The target is the bacterial divalent-cation tolerance protein CutA.

Target sequence: MLVCLVTAPHPEDAHRIARALVEERLAACVNVVPGVRSVYRWQGAVEEAGEVLLVVKTTRDRFPALRDRIAALHPYQVPEVVSLPVEDALAAYRVWVEESVAEAEPPREA

Starting antibody Fv, with the heavy and light chains each numbered sequentially: VH: QVQLVQSGAEVKKPGASVKVSCKASGYTDTSSYVHWVRQAPGQGLEWMGYINTKNGETKYNEKFRGKATMTSDTSASTAYMELSSLRSDDTAVYYCARAQFRQGGLAYWGQGTTVTVSS VL: DIVMTQSPSTLSASVGDRVTITCKASQDIEEWLAWYQQKPGKAPKLLISDASILQSGVPSRFSGSGSGTEFTLTISSLQPDDFATYFCQQYYSYPWTFGQGTKLEIK

Predicted starting complex, target first:
């Protein structure tokens, strides 16, 4: 199970990306978190931007497809797509995540 | 350092079509979305839509659906907007614009293309 | 569509004046608002993004504030180069919409 951090430049693109990932079974859930202020170096200067944070729950098996789909949809040329391994989770939640990104059929017994 | 260079002014008759180009040059590390904005004479700015140059996907302001068609040629670093069935009220300046890295606002603008529709 | 209403439509001011332009959104747009300056025959120039973030190369006499439905652009001490038309623009949701513009005139 992975948690992925993705940032977007404004709310509607964040929501559109989030919706696509869930509809296409690349993510089980995406939290869309407003109020993010990003500070970064760009072309020799420290800059600021308002962004929207997406907290994406998915599996290791789905991550390559998830990453590539975000790269295609995203307004940035080089979007922030960073995965973190989940050390532990409520067992029922982990099962739900796995089932939610399972390809075609409604769940088989885990 | 990013420069957006648009095609030159056009004079068209009603019913014709026009295709405006927007070529990116210089530094290319900008948003992959090319936005189109129009400005009728003496009027404000009006967002027409965008094209995602990575995959060709478009979003139109519903007001311009069927009027405007946006395409891109990634190998030429050029976006296009075609206006069809021109009417006199399509007379305007048409801008392309792009956001800067991680920014929401439109930091880079083409010089504008004046389209005049007259009989 | 989110309607952006600027006031005043025209503003006359002198060099050195403090100028405030107001932009009102028809619904809550949080902080997703930009301000642009446009001179005759030129493309718009981005001044401020996210309601208050001053863009690189823009003089510090420009500032923006507000959130939700009311926003202001302030020029603390007007300079000759500042006579132009100013537009606000929301990018909270599509379609993106601009205010009708505020023309800032000398005198």
């Amino acid at each position: 199970m992975l948690v992925c951090l993705v940032t977007a430049p404004h709310p509607e693109d964040a929501h559109r990306i989030a919706r696509a990932l869930v509809e296409e079974r690349l993510a089980a859930c995406v939290n869309v978190v407003p109020g993010v202020r990003s500070v970064y170096r760009w072309q020799g200067a420290v800059e600021e931007a308002g962004e929207v944070l997406l907290v994406v729950k998915t599996t290791r098996d789905r991550f390559p497809a998830l990453r590539d789909r975000i790269a295609a949809l995203h307004p940035y040329q080089v979007p922030e797509v960073v995965s973190l391994p989940v050390e532990d989770a409520l067992a029922a939640y982990r099962v739900w995540v796995e089932e939610s990104v399972a390809e075609a059929e409604p769940p088989r017994e885990a | 350092q990013v420069q957006l260079v648009q095609s030159g002014a056009e004079v068209k008759k009603p019913g014709a079509s026009v295709k405006v180009s927007c070529k990116a040059s210089g530094y290319t590390d900008t948003s992959s979305y090319v936005h189109w904005v129009r400005q009728a004479p003496g009027q404000g700015l009006e967002w027409m839509g965008y094209i995602n140059t990575k995959n060709g996907e478009t979003k139109y302001n519903e007001k311009f659906r069927g009027k405007a068609t946006m395409t891109s040629d990634t190998s030429a670093s050029t976006a296009y907007m075609e206006l069809s069935s021109l009417r006199s009220d399509d007379t305007a300046v048409y801008y392309c614009a792009r956001a800067q890295f991680r920014q929401g606002g439109l930091a880079y603008w083409g010089q504008g293309t004046t389209v005049t529709v007259s009989s | 569509d989110i309607v952006m209403t600027q006031s005043p439509s025209t503003l006359s001011a002198s060099v050195g004046d403090r100028v405030t332009i107001t932009c009102k959104a028809s619904q809550d747009i949080e902080e997703w608002l930009a301000w642009y300056q446009q001179k005759p025959g030129k493309a718009p120039k981005l001044l401020i993004s996210d309601a208050s973030i001053l863009q690189s190369g823009v003089p510090s006499r420009f500032s923006g504030s507000g959130s939700g439905t009311e926003f202001t652009l302030t020029i603390s001490s007007l300079q000759p180069d500042d006579f132009a038309t100013y537009f606000c623009q929301q990018y909270y949701s599509y379609p993106w919409t601009f205010g009708q513009g505020t023309k800032l005139e000398i005198k």

Every structure and effect on binding described here is a computer prediction, not a measurement.

## Mutant 1

The edits are heavy Asp29 to Gln, heavy Phe101 to Ile and light Asp50 to Arg. Both original heavy residues rest against CutA Trp42, the phenylalanine also meets CutA Tyr40, and light Asp50 hydrogen-bonds to the target's Gly50 backbone. The mutant comes out far behind in the prediction. It has no reliable bound structure, so contacts cannot identify the cause.

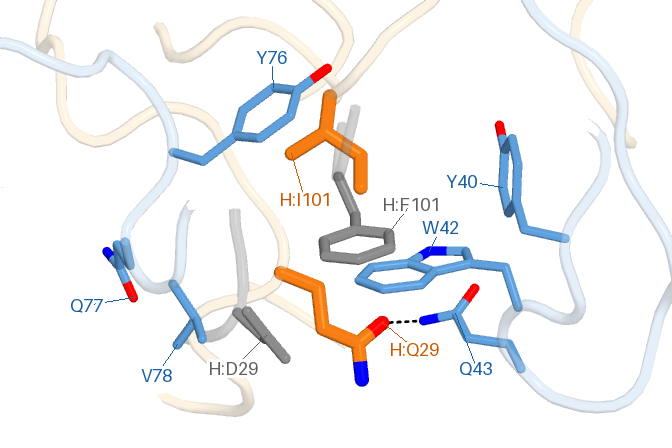
Heavy Phe101 to Ile and Asp29 to Gln near CutA Tyr40 and Trp42, with old side chains gray, new ones orange and target residues blue. Each close-up shows one of several predicted models, with close polar atoms joined by dashes; the text counts only contacts that most of the models share.

## Mutant 2

Heavy Asp29 to Phe alters the Trp42 contact, while heavy Tyr33 to Trp replaces a ring that lies against CutA His74 and Pro75 and hydrogen-bonds to Arg16 and the Leu73 backbone. Computed binding goes down. The phenylalanine finds no stable partner, and the tryptophan packs without the tyrosine's hydrogen bonds. Heavy Ser31 and Ser32 also lose bonds, suggesting that added bulk displaces the loop.

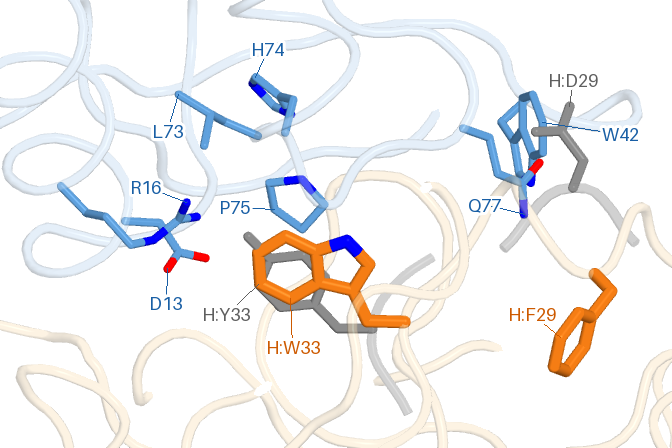
Heavy Tyr33 to Trp and Asp29 to Phe, with CutA Arg16, Trp42 and Pro75.

## Mutant 3

Heavy Arg102 to Leu replaces a residue that forms salt bridges with CutA Glu51 and Glu80 and lies against Tyr40 and Tyr76. Light Trp32 to Asn replaces a ring spanning CutA His10, Pro11 and Gly50 through Val52. The calculation disfavors the pair. Leucine keeps the tyrosine contacts but cannot form salt bridges, and asparagine reaches only Pro11. Either loss could be responsible.

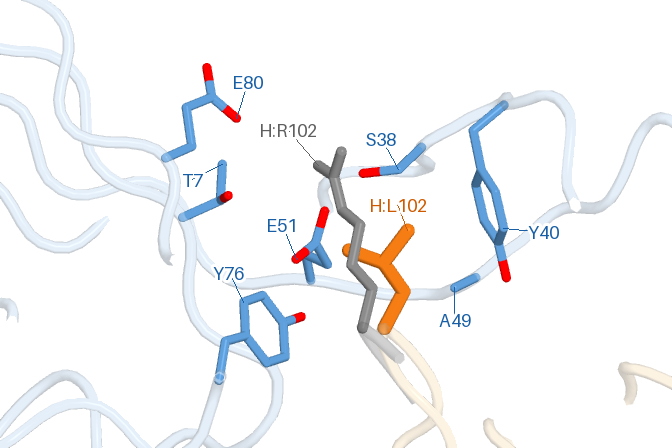
Heavy Arg102 to Leu among CutA Tyr40, Glu51, Tyr76 and Glu80.

## Mutant 4

Heavy Phe101 to Ile returns, with heavy Lys54 to Tyr and light Tyr94 to Arg. The lysine bonds to the CutA backbone at Ala71, His74 and Tyr76, and light Tyr94 contacts CutA His10, Glu12 and Asp13. The modelled interface deteriorates sharply, leaving no dependable pose. Both mutants carrying heavy Ile101 fare badly, which casts suspicion on that edit without isolating it.

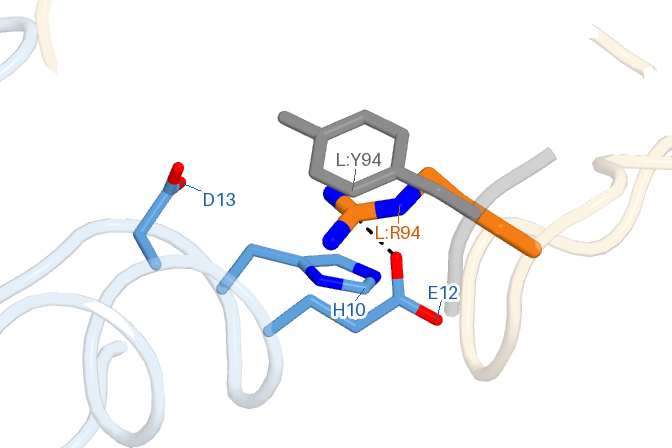
Light Tyr94 to Arg beside CutA His10, Glu12 and Asp13.

## Mutant 5

This mutant combines heavy Gln103 to Met, light Trp32 to Tyr and light Tyr92 to Ile. The glutamine bonds to CutA Tyr40 and the Glu48 backbone, and both original rings touch CutA Pro11. Computed binding is essentially unchanged, and the parent sequence stays. Methionine settles against CutA Glu47 and both light residues still reach Pro11, so the glutamine's bonds appear dispensable.

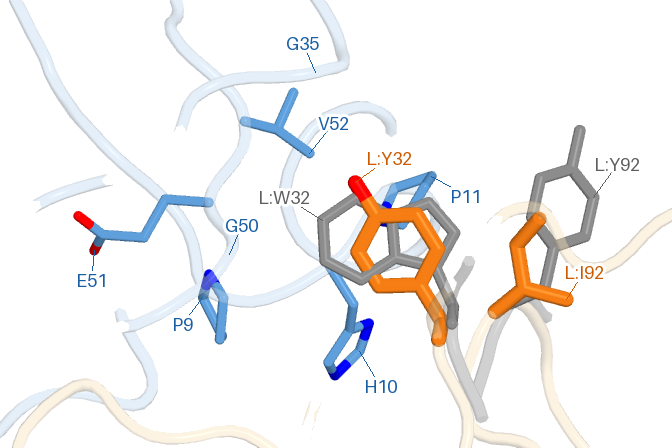
Light Trp32 to Tyr and Tyr92 to Ile around CutA His10 and Pro11.

## Mutant 6

The edits are heavy Ser32 to Asp, heavy Arg102 to Thr and light Ser52 to Phe. The heavy serine bonds to the backbone of CutA His74 and Pro75, the arginine pairs with two target glutamates, and the light serine grazes CutA Arg37. The calculation strongly disfavors this mutant and cannot place it reliably. Removing a positive charge and adding a negative one plausibly suits this acidic site poorly.

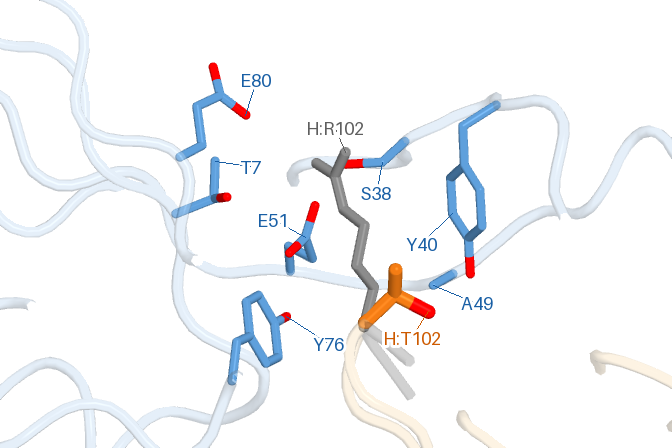
Heavy Arg102 to Thr, overlaid on the parent pose, near CutA Glu51 and Glu80.

## Mutant 7

Heavy Tyr33 to Met changes the partner of CutA Arg16. It comes with heavy Arg98 to Ser, at a marginal contact with CutA Gln77, and light Ile53 to Arg, at a contact with CutA Arg37, Glu48 and Ala49. The mutant comes out about level in the prediction and is not kept. Methionine retains the Pro75 contact, and the new arginine bonds to the Glu48 backbone, perhaps offsetting hydrogen bonds lost by the heavy chain.

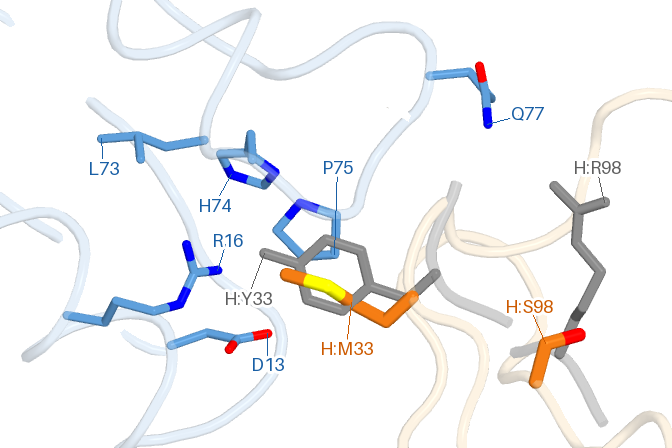
Heavy Tyr33 to Met and Arg98 to Ser, with CutA Arg16, Pro75 and Gln77.

## Mutant 8

Heavy Tyr33 to Phe, heavy Arg98 to His and light Tyr92 to Ser revisit the neighbors of CutA Arg16, Gln77 and Pro11, respectively. The modelled interface holds steady, and the parent sequence remains. Phenylalanine rests against CutA Arg16, His74 and Pro75, while the other new residues make little contact. The hydroxyl of heavy Tyr33 and the ring of light Tyr92 both seem optional.

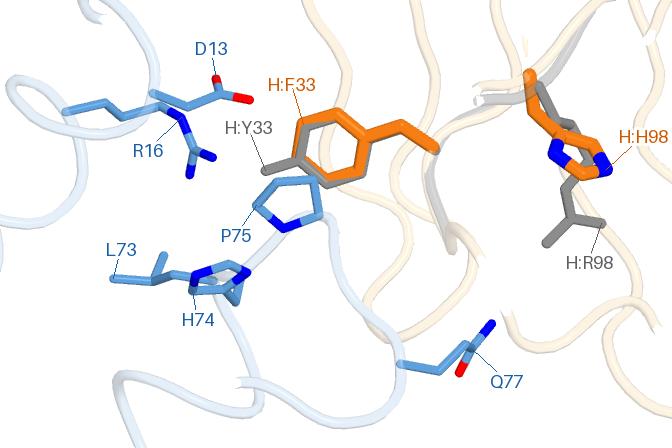
Heavy Tyr33 to Phe and Arg98 to His near CutA Arg16, His74 and Gln77.

## Mutant 9

Heavy Phe101 to Trp, light Tyr92 to Trp and light Trp96 to Leu change rings that touch CutA Trp42, Pro11 and His10, respectively. Computed binding falls. Both new tryptophans preserve packing and add a hydrogen bond to the target backbone, but leucine loses hold of His10. That loss may outweigh the gains, although the larger rings could also carry a cost.

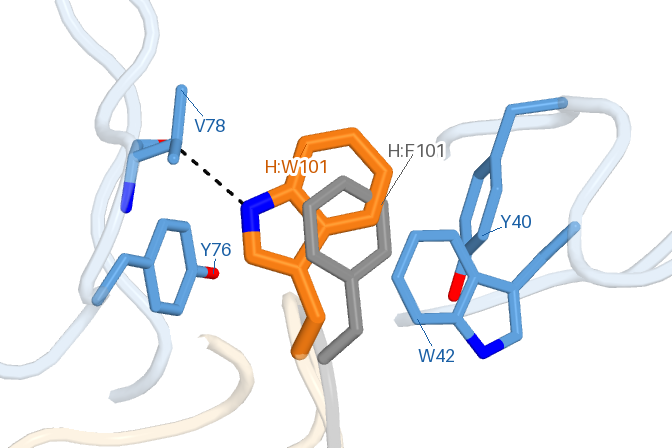
Heavy Phe101 to Trp among CutA Tyr40, Trp42, Tyr76 and Val78.

## Mutant 10

Three heavy edits share one loop: Thr28 to Leu, Ser32 to Glu and Tyr33 to Arg. The threonine has no regular partner, while the serine and tyrosine hold CutA His74 and Pro75. This mutant comes out behind in the prediction. Arginine forms a salt bridge with CutA Asp13 but approaches the like-charged Arg16, and heavy Asn52 and Lys54 lose bonds to the target backbone. Repulsion and crowding are both plausible causes.

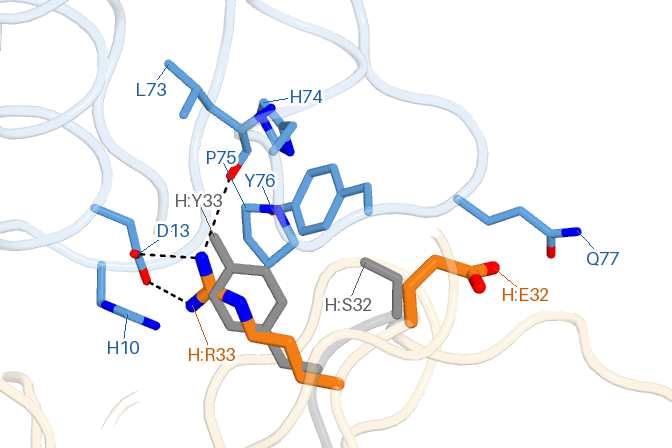
Heavy Tyr33 to Arg and Ser32 to Glu beside CutA Asp13, His74 and Pro75.

## Mutant 11

Heavy Ser31 to Gly alters a residue bonded to the CutA Pro75 backbone, and heavy Arg102 to Ser replaces the partner of CutA Glu51 and Glu80. The modelled interface deteriorates. Glycine only brushes the target, and the new serine contacts CutA Tyr40 and Tyr76 but neither glutamate. As with leucine, the missing charge is a likely cause.

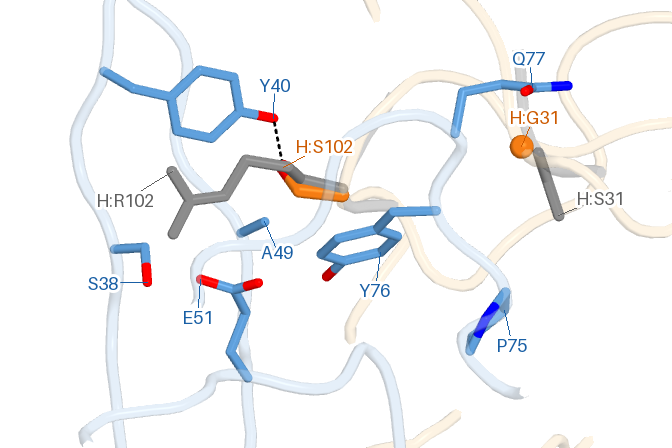
Heavy Arg102 to Ser and Ser31 to Gly, with CutA Tyr40, Glu51 and Pro75.

## Mutant 12

Heavy Arg102 to Tyr changes the same salt-bridging residue, alongside heavy Gly104 to Val and light Ser93 to Thr, where the originals skim CutA Pro9 and Glu12. Computed binding drops steeply, and no trustworthy pose emerges. The result again fits a need for arginine, though valine may also distort a loop that relies on glycine's flexibility.

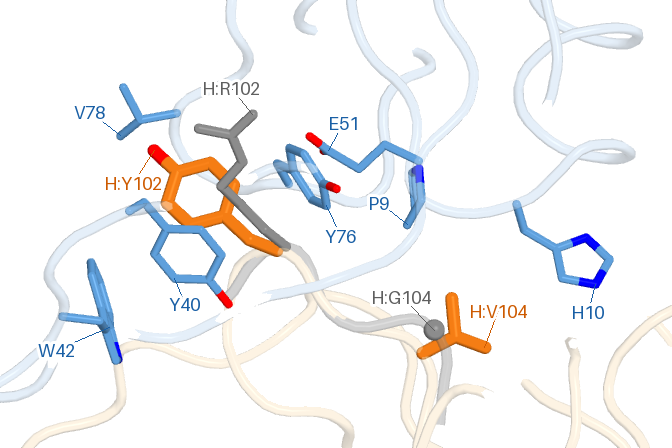
Heavy Arg102 to Tyr and Gly104 to Val near CutA Pro9, Tyr40 and Glu51.

## Mutant 13

The edits are heavy Gln100 to Tyr, heavy Gln103 to Val and light Glu31 to Thr. The first glutamine bonds to CutA Glu47 and the second to Tyr40 and the Glu48 backbone, while light Glu31 has no lasting contact. The calculation favors this mutant, which becomes the parent sequence.

Tyrosine keeps the Glu47 bond and lays its ring against CutA Trp42, whereas valine and threonine make little or no contact. Light Asp50 also gains a salt bridge with CutA Arg37. Added aromatic packing is a likely reason, but the edits are not tested separately.

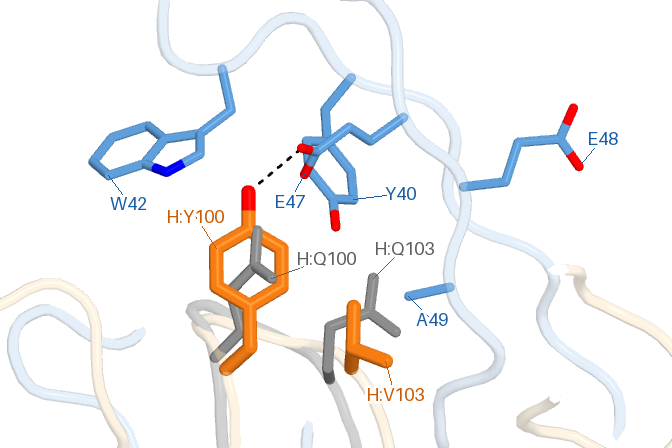
Heavy Gln100 to Tyr and Gln103 to Val beside CutA Tyr40, Trp42 and Glu47.

## Mutant 14

Heavy Tyr33 to Asn and light Trp32 to Phe shrink the residues covering CutA Pro75 and Pro11. The calculation barely distinguishes the mutant from the new parent sequence, which is retained. Asparagine still meets Pro75, and phenylalanine covers CutA His10, Pro11 and Val52. A smaller aromatic ring apparently suffices at light position 32.

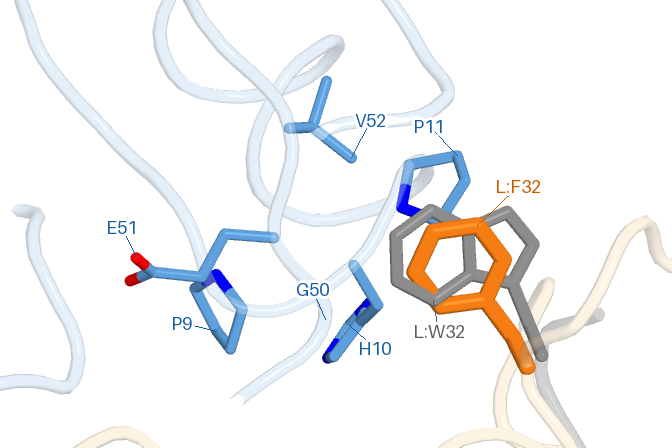
Light Trp32 to Phe against CutA His10, Pro11 and Val52.

## Mutant 15

Heavy Ser31 to Arg replaces a hydrogen-bond partner of CutA Pro75, and light Asp50 to Ile replaces the salt-bridge partner of CutA Arg37. Computed binding goes up, and both edits enter the parent sequence.

Arginine lies against CutA Pro9 and Tyr76, apparently serving through packing more than charge. Heavy Thr28 and Thr30 take over the Trp42 contact from heavy Asp29, and heavy Thr30 pairs backbone to backbone with CutA Gln77. Isoleucine keeps contact with CutA Gly50. The rearranged heavy loop may explain the gain, though either edit could contribute.

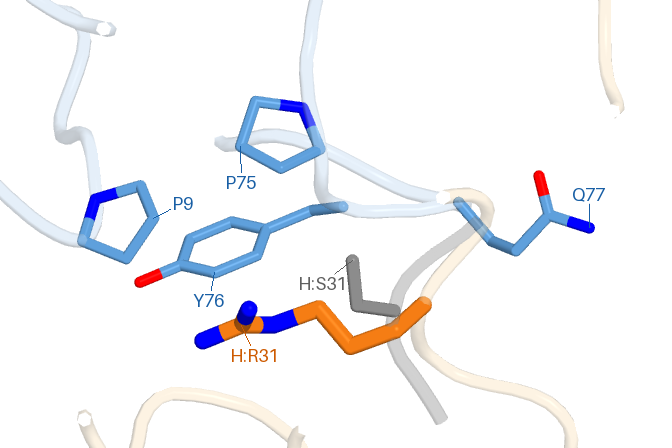
Heavy Ser31 to Arg near CutA Pro9, Pro75 and Tyr76.

## Mutant 16

The heavy chain receives Asp29 to Phe, Arg31 to Gly and Thr53 to Pro. Of the originals, only the arginine has firm contacts, with CutA Pro9 and Tyr76. The mutant falls far behind in the prediction. Glycine makes a backbone bond to CutA Gln77, the other new residues find no stable partner, and heavy Thr28 and Thr30 leave Trp42. This suggests that the arginine supports the loop's placement, although the other edits may share responsibility.

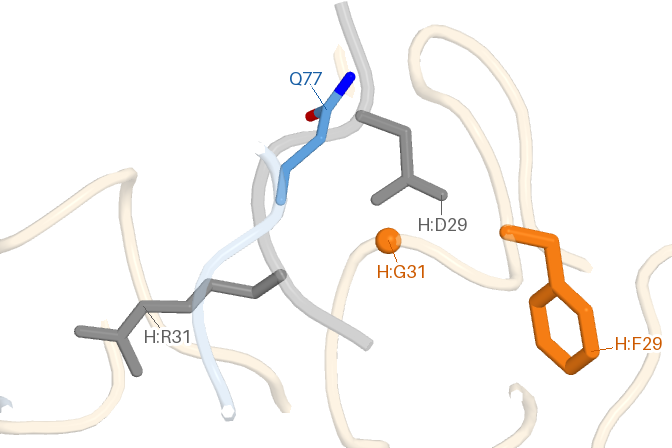
Heavy Arg31 to Gly and Asp29 to Phe near CutA Gln77, with the parent overlaid on the new pose.

## Mutant 17

Heavy Arg31 to Lys keeps the charge beside CutA Pro9 and Tyr76, while heavy Asn55 to Trp replaces a residue bonded to the CutA Ala72 backbone. The modelled interface deteriorates greatly. Lysine makes only glancing contacts, tryptophan trades the hydrogen bond for packing, and heavy Thr28 and Thr30 lose contacts again. Lysine may be a poor substitute for arginine's flat guanidinium group, but the bulky tryptophan could matter as much.

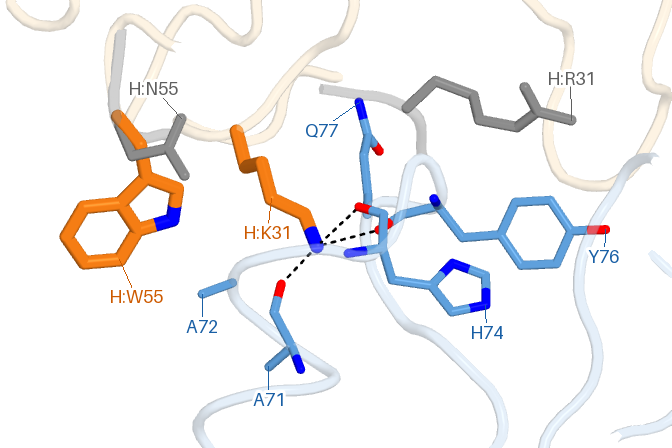
Heavy Arg31 to Lys and Asn55 to Trp near CutA Ala72 and Tyr76, with the parent overlaid on the new pose.

## The resulting design

Mutant 15 is the best design in the prediction. It carries heavy Ser31 to Arg, Gln100 to Tyr and Gln103 to Val, with light Glu31 to Thr and Asp50 to Ile.

Final sequence: VH: QVQLVQSGAEVKKPGASVKVSCKASGYTDTRSYVHWVRQAPGQGLEWMGYINTKNGETKYNEKFRGKATMTSDTSASTAYMELSSLRSDDTAVYYCARAYFRVGGLAYWGQGTTVTVSS VL: DIVMTQSPSTLSASVGDRVTITCKASQDIETWLAWYQQKPGKAPKLLISIASILQSGVPSRFSGSGSGTEFTLTISSLQPDDFATYFCQQYYSYPWTFGQGTKLEIK

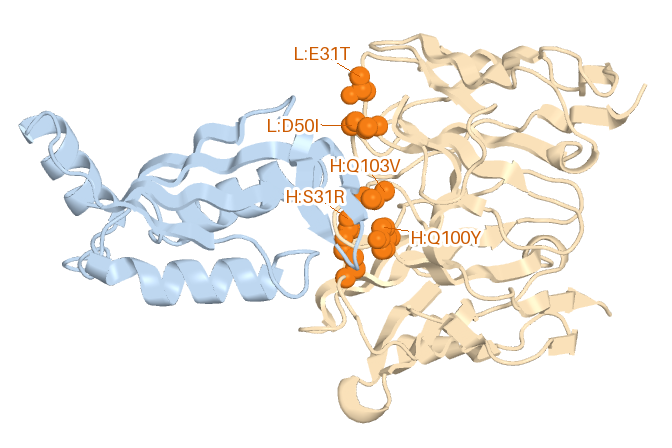
The final complex, with CutA pale blue, the antibody pale orange and side chains that differ from the start as orange spheres.

Because every mutant combines edits, preferences at single positions are inferences. The predictions favor arginine at heavy 102 to pair with CutA Glu51 and Glu80, heavy Tyr100 and Phe101 against CutA Trp42, and heavy Arg31 along CutA Pro9 and Tyr76. They also favor aromatic residues at light 32, 94 and 96 around CutA His10, and the hydrogen bonds from heavy Ser32, Lys54 and Asn55 to the target backbone between Ala71 and Tyr76.

Light 92 and heavy 103 tolerate varied side chains, and heavy 33 accepts neutral ones no larger than tyrosine. The calculation disfavors designs that replace either heavy Arg31 or Arg102, exchange heavy Phe101, put an acid at heavy 32, or place tryptophan or arginine at heavy 33.